The target is a phage head-tail joining protein from Pseudovibrio. Its site consists mainly of strands, with an adjoining loop and helix, and the binder is a nanobody.

Target sequence: MRAGWLRNKVQVEREMQTPDGAGGVSVEWQIIAAIRGELRMSKGKEVVSSGQIEASAMGTVSLRYSTVTASITEADRVVVDGIPMNIRSVRDPEGRKRRIELIVERGVAQ

Starting nanobody, numbered sequentially rather than by an antibody scheme: EVQLVESGGGLVQAGGFLRLSCELRGSTFSDYAMAWFRQAPGKEREFVAGMNEVIIQASFVKGRFTISRDNAKSTVYLQMSSLKPEDTAIYFCARGEYDDLIPKAGEFAYWGRGTQVTVSS

Predicted starting complex, target first:
Amino acid sequence: MRAGWLRNKVQVEREMQTPDGAGGVSVEWQIIAAIRGELRMSKGKEVVSSGQIEASAMGTVSLRYSTVTASITEADRVVVDGIPMNIRSVRDPEGRKRRIELIVERGVAQ
Amino acid sequence: EVQLVESGGGLVQAGGFLRLSCELRGSTFSDYAMAWFRQAPGKEREFVAGMNEVIIQASFVKGRFTISRDNAKSTVYLQMSSLKPEDTAIYFCARGEYDDLIPKAGEFAYWGRGTQVTVSS
């Protein structure tokens, strides 16, 4: 088994609001963790519903469990080896508190 | 034995600046994540800034504090500017695993003794 093969650089980012002093808020992405993880892209094609999402790819990011990684939601995002990815779902497999799995998609803004 | 030695603290007026240093002795520096935490009287130790190949900063200090490292000197720095009285605290240097920069005190195994920063109004 590939214990210790967590080779991808994973940067977890969260959107934060800060008062801007001008009567509004400033919204910016802040890094909340920078850890190694494992990215596994779907093998072959992700021609799911239509194949027209060829510009985007689905994958799974596995991270070590911690109170910070357990707080990740679909509103957060990750940058994996410099590639930004959207989080589509978040799981703690079997509730074991061993790892957090993120279902991710390489982003295509519409 | 691994030792973290902080320096550069002191008394400074509001709006002033300080540069904190933390030297790691007893091991190879580049293999670790390094971080600064602070603790004001009666409060829990809170994350200020940390780095491995990326930098994480607490939201309360963004824009005012800059963390950096010099691997040749085995030293991590915290450049502090626009200091406010609420920045008064003991500042601690911490070392964690390079691949596990998570901004919680429980994620760091080695700590310095701290250096006092006092910001007067």

All structures and effects described here come from computational prediction, not measurement.

At the start, the binder's CDR2 loop rests against target K9, I31 and A33 and hydrogen-bonds to the backbone of A34. Its CDR3 loop bonds to the same strand, covers the hydrophobic target residues I32, I35 and V68, and forms salt bridges with R36 and R64.

## Mutant 1: E107D

The E107D mutant is predicted to be a weaker binder than the starting design. Binder E107 forms a salt bridge with target R64. Aspartate keeps the charge but is one carbon shorter, so it may lack the reach, although the mutant has no reliable pose to confirm this. E107 stays.

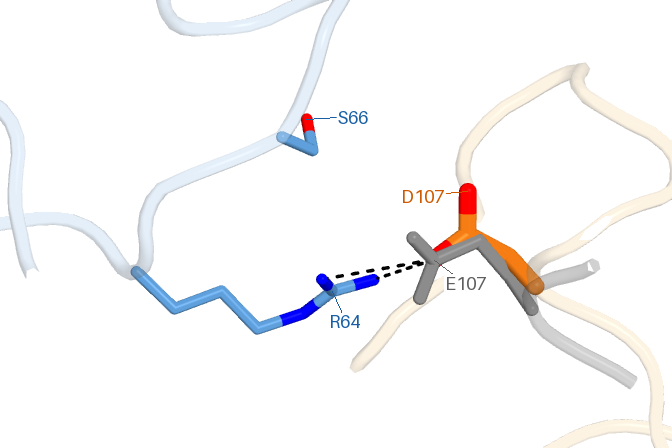
E107D near target R64 and S66, with the old side chain gray, the new one orange and target residues blue. Dashes in these pictures mark polar contacts in a single prediction; some don't hold up in repeat predictions, and the text doesn't count them.

## Mutant 2: I102T and K104I

The predicted binding outlook for I102T with K104I is positive. Binder T102 keeps target V68 but loses I35, while I104 lies against V68 as the lysine did. Elsewhere, binder V54 gains target I31 and D100 bonds to the R36 backbone, while D99 loses its backbone bond and P103 leaves I32. Isoleucine may suit the nonpolar V68 better than lysine does, but neither swap is tested alone. Both carry forward.

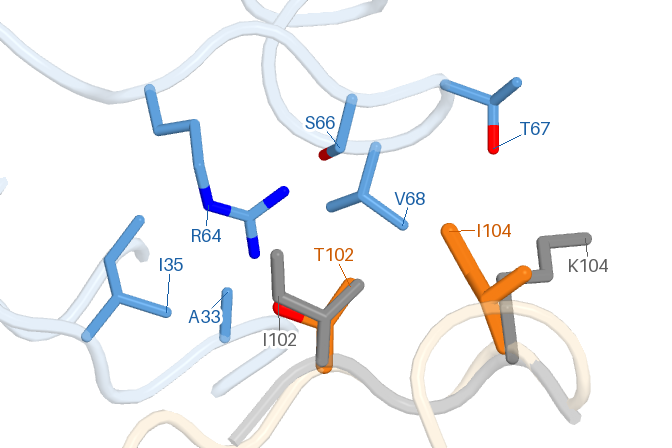
I102T and K104I beside target I35 and V68.

## Mutant 3: S30G and T102I

Once S30G and T102I are introduced, the modelled interaction strengthens. The restored binder I102 reaches target I35 and S66 as well as V68, and P103 returns to target I32. Position 30, in CDR1, makes no lasting contact in either form. Fuller hydrophobic packing is a plausible cause, though glycine may contribute indirectly. This becomes the best design so far.

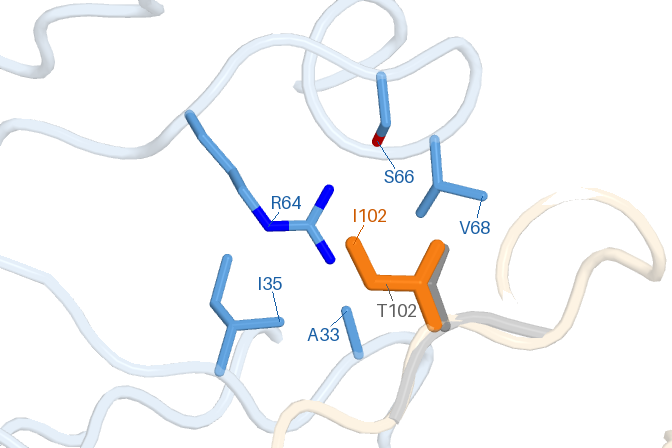
T102I among target I35, S66 and V68.

## Mutant 4: P103M

The predicted outcome of P103M for target engagement is a large loss. Binder P103 sits against target I32, which methionine only grazes. Proline's ring probably both supplies a compact nonpolar surface and holds CDR3 in shape, so a longer, flexible chain is a poor substitute. P103 is retained.

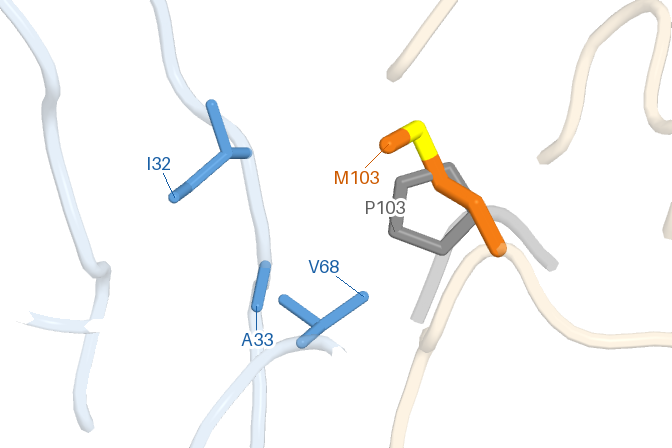
P103M near target I32, A33 and V68.

## Mutant 5: V54I and D100L

Next to the best design so far, the mutant with V54I and D100L is predicted to bind far worse. It cannot be placed on the target with confidence, and is dropped. Before the swaps, binder V54 contacts target I31, while D100 touches I35, hydrogen-bonds to the R36 backbone and pairs with R64. A leucine side chain can make neither polar interaction, which may be the main cost, though V54I could share the blame.

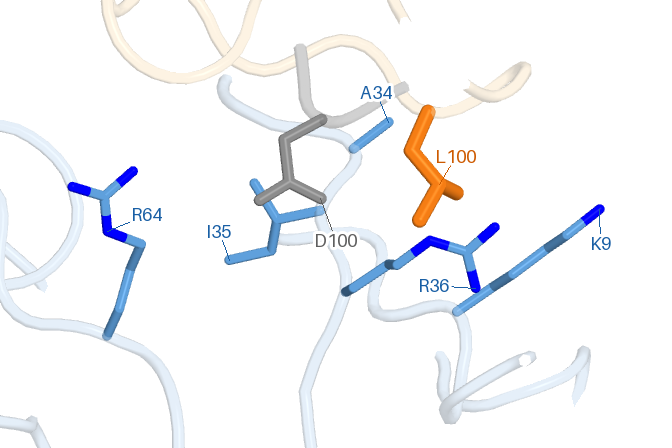
D100L near target I35, R36 and R64.

## Mutant 6: I55F and I104M

The mutant carrying I55F and I104M is expected to be a much weaker binder than the best design so far. Binder position 55 only brushes target I31 with either side chain, and M104 keeps target V68 while adding T67. These contacts do not explain the loss, and neither swap is kept.

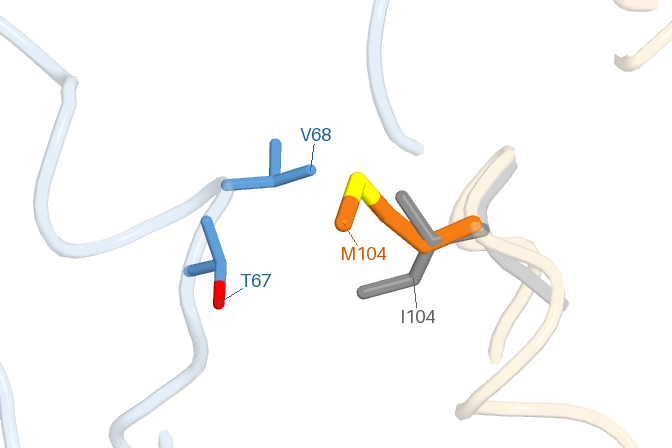
I104M beside target T67 and V68.

## Mutant 7: I56L and Q57Y

For I56L with Q57Y, the computed binding outlook is negative. Binder position 56 keeps target I31 but trades A33 for I32, and binder P103 loses its own contact with I32. Position 57 has no stable contact before or after. Leucine's different branching may disturb how the two loops share this patch, but its effect is not isolated. Both swaps are set aside.

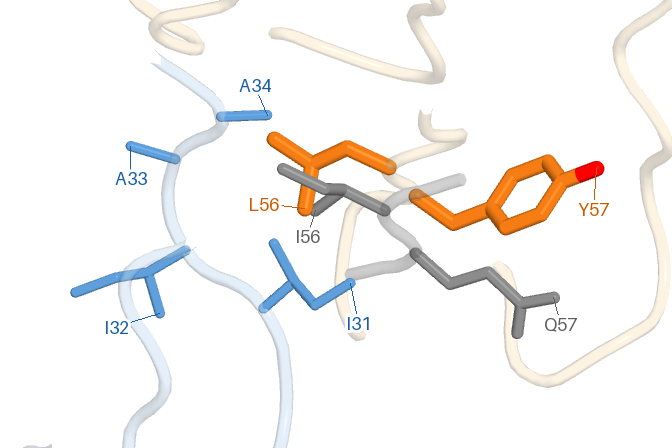
I56L and Q57Y near target I31, I32 and A33.

## Mutant 8: E53Y and D100W

With E53Y and D100W in place, the predicted interaction weakens. Binder Y53 still lies against target K9, and adds contact with A34 and hydrogen bonds to the V10 and I35 backbones, but the K9 salt bridge is gone. Binder W100 rests on target I35 and R64 without aspartate's salt bridge or its bond to R36. The new aromatic contacts apparently do not repay the lost charge pairing, so both acidic residues stay.

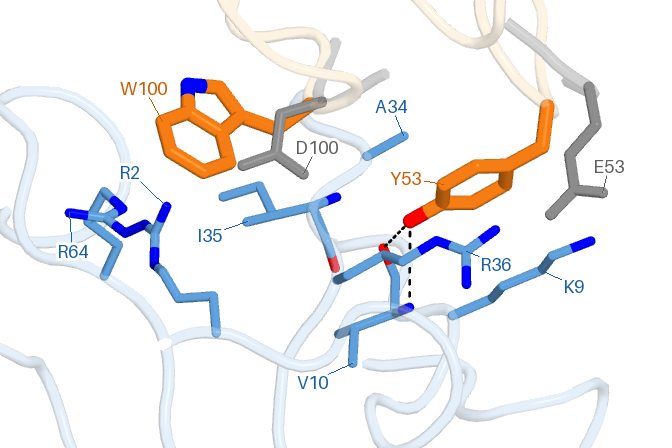
E53Y and D100W with target K9, V10, A34, I35, R36 and R64.

## Mutant 9: N52V and V54L

The modelled result of N52V with V54L is a large loss of binding. Valine cannot make the hydrogen bond from binder N52 to the target A34 backbone. Binder L54 spreads from target I31 onto Q11 and A34, while E53 stops packing against target K9. The missing bond, crowding by leucine or both could be responsible, and the pair is discarded.

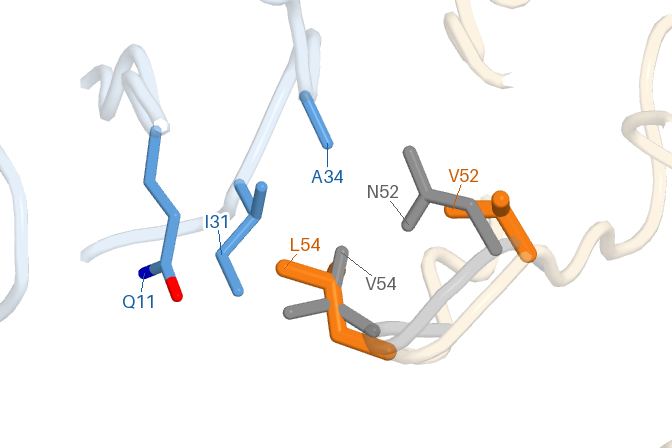
N52V and V54L near target Q11, I31 and A34.

## Mutant 10: N52R and V54I

Compared with the best design so far, the N52R and V54I mutant is expected to bind far worse. Binder R52 makes only glancing contact with target A34, suggesting that arginine is too long to replace asparagine's backbone bond. Binder I54 adds target A34 and Y98 reaches target M1, but E53 again loses its packing against K9. Neither swap advances.

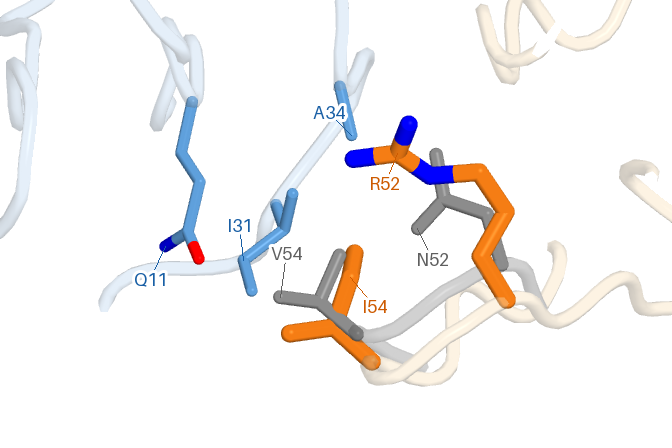
N52R and V54I near target Q11, I31 and A34.

## Mutant 11: I56Y

The I56Y mutant is computed to be a much weaker binder than the best design so far. Binder I56 fits against target I31 and A33, whereas the mutant yields no dependable pose. A bulky ring with a polar tip probably does not fit this small hydrophobic patch. I56 remains.

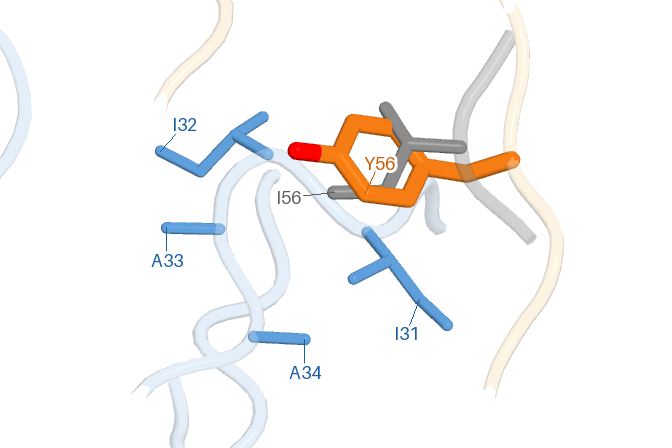
I56Y laid onto the earlier design's pose, beside target I31, I32 and A33.

## Mutant 12: N52F and D100N

The predicted outlook for binding with N52F and D100N is strongly negative. No bound arrangement is trustworthy, so any explanation rests on the old contacts. Phenylalanine cannot reproduce the bond from binder N52 to target A34, and asparagine at 100 lacks the charge that pairs with target R64. Either could matter, and both swaps are dropped.

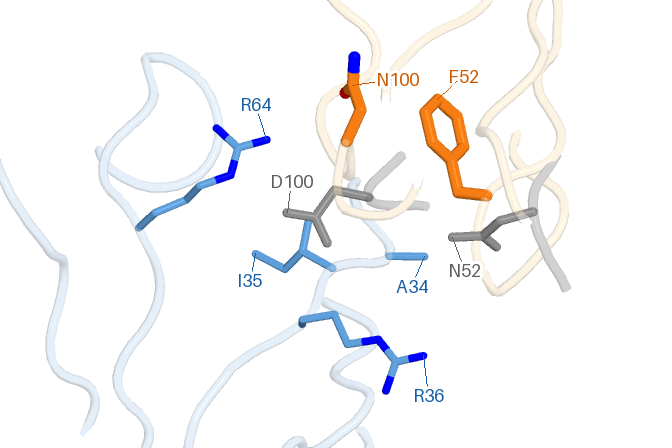
N52F and D100N laid onto the earlier design's pose, with target A34, I35, R36 and R64.

## Mutant 13: Y98S

Once Y98S is introduced, the computed interaction strengthens. Neither tyrosine nor serine at this CDR3 position contacts the target steadily, although binder I56 now also reaches target I32. The effect seems indirect, perhaps because a smaller side chain lets the loops settle differently. The mutant becomes the best design so far.

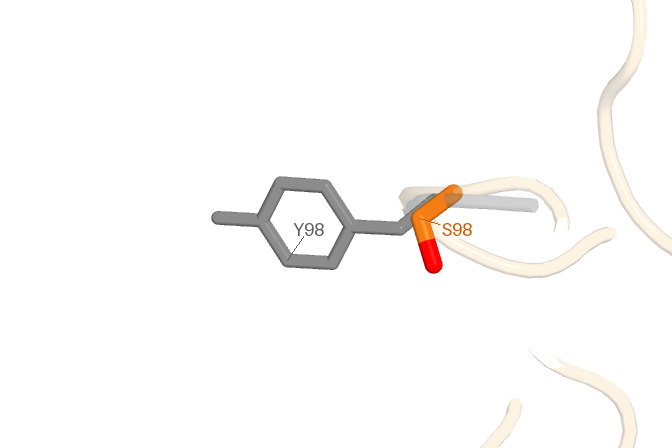
Y98S, with no target residue close enough to be drawn.

## Mutant 14: I56K and D99N

The expected effect of I56K with D99N on target engagement is a large loss. Binder K56 touches target I31 and bonds to its backbone but gives up I32 and A33. Binder N99 loses the salt bridge to target R36 and only skims it and A34. Binder I104 gains packing against target V68, which seemingly cannot offset the lost hydrophobic cover and charge pair. Neither swap is kept.

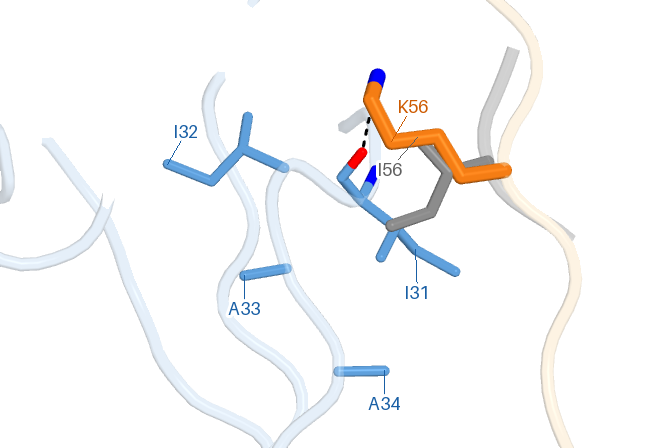
I56K beside target I31, I32 and A33.

## Mutant 15: I102P

Against the best design so far, the I102P mutant is predicted to bind far worse. Binder P102 keeps target I35 but loses V68. Its neighbours shift too: P103 picks up target A33 and V68, and D100 leans on R36 while losing its salt bridge to R64. A second consecutive proline probably distorts CDR3, and I102 stays.

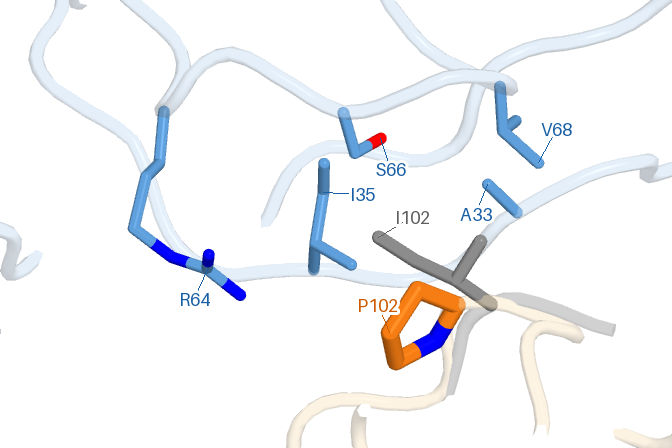
I102P among target A33, I35, R64 and V68.

## Mutant 16: I56T and D99E

The I56T and D99E mutant is modelled as a much weaker binder than the best design so far. Binder T56 holds target I31 and I32 but loses A33, while E99 keeps the salt bridge to target R36 and adds packing there. The smaller, more polar threonine is a plausible cause, although the longer acid cannot be ruled out. Both are set aside.

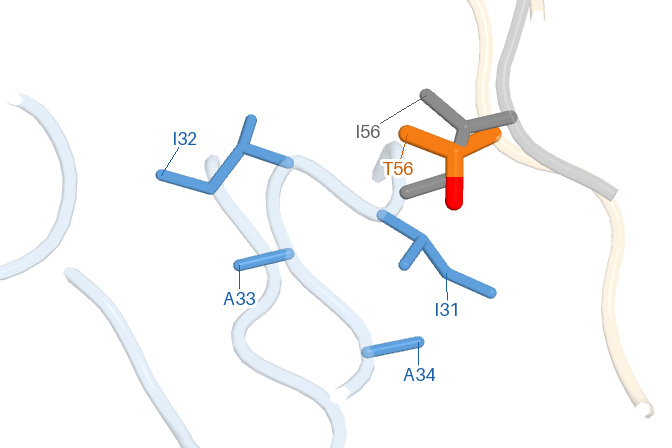
I56T beside target I31, I32 and A33.

## Mutant 17: N52I and E107Y

With N52I and E107Y, the computed binding outlook is strongly negative. The swaps remove the binder amide that bonds to target A34 and a carboxylate that pairs with target R64. These losses may account for the result, but the mutant's pose is too uncertain to show its contacts. It is not carried forward.

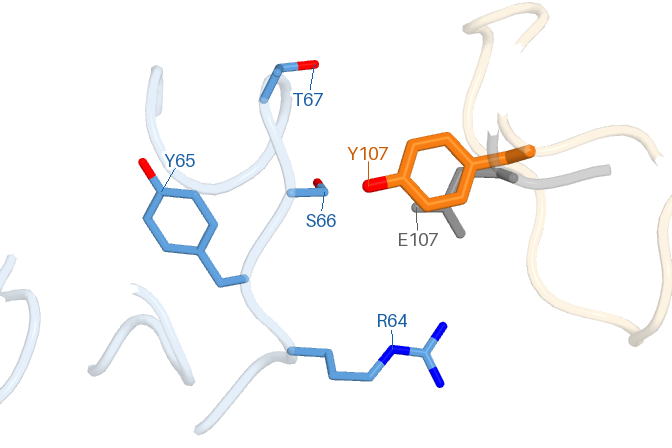
E107Y near target R64, Y65, S66 and T67.

## The best design and what the target favors

The best design overall is mutant 13, which differs from the start by S30G, Y98S and K104I. It is predicted to bind far better than the start, and its interface is modelled with confidence.

Final sequence: EVQLVESGGGLVQAGGFLRLSCELRGSTFGDYAMAWFRQAPGKEREFVAGMNEVIIQASFVKGRFTISRDNAKSTVYLQMSSLKPEDTAIYFCARGESDDLIPIAGEFAYWGRGTQVTVSS

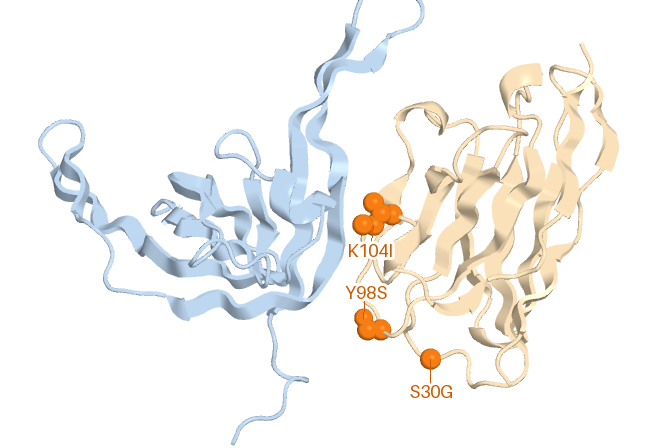
The whole final complex, with the target pale blue, the binder pale orange and side chains that differ from the start as orange spheres.

The predictions favor a binder that hydrogen-bonds to the backbone of the target strand, through N52 and the L101 backbone at A34 and through D100 at R36. They also favor acidic side chains opposite the target's basic ones: binder E53 at K9, D99 at R36, and both D100 and E107 at R64. Length appears to matter as well as charge, since glutamate outperforms aspartate at 107.

The hydrophobic patches are best served by compact aliphatic side chains: binder V54 on target I31, I56 across I31 to A33, I102 between I35 and V68, and P103 on I32. At the margins, the predictions favor serine over tyrosine at 98. G30 and I104 each arrive with another swap and make no steady contact in the final complex, so their individual value is uncertain.

The changes to avoid, on these predictions, are a bulky ring at 56, proline at 102 and methionine in place of P103. Every mutant that replaces N52 or neutralizes an interface acid also fares worse, though that evidence comes from paired swaps. Extra contacts from larger side chains are no guarantee of better predicted binding at this site.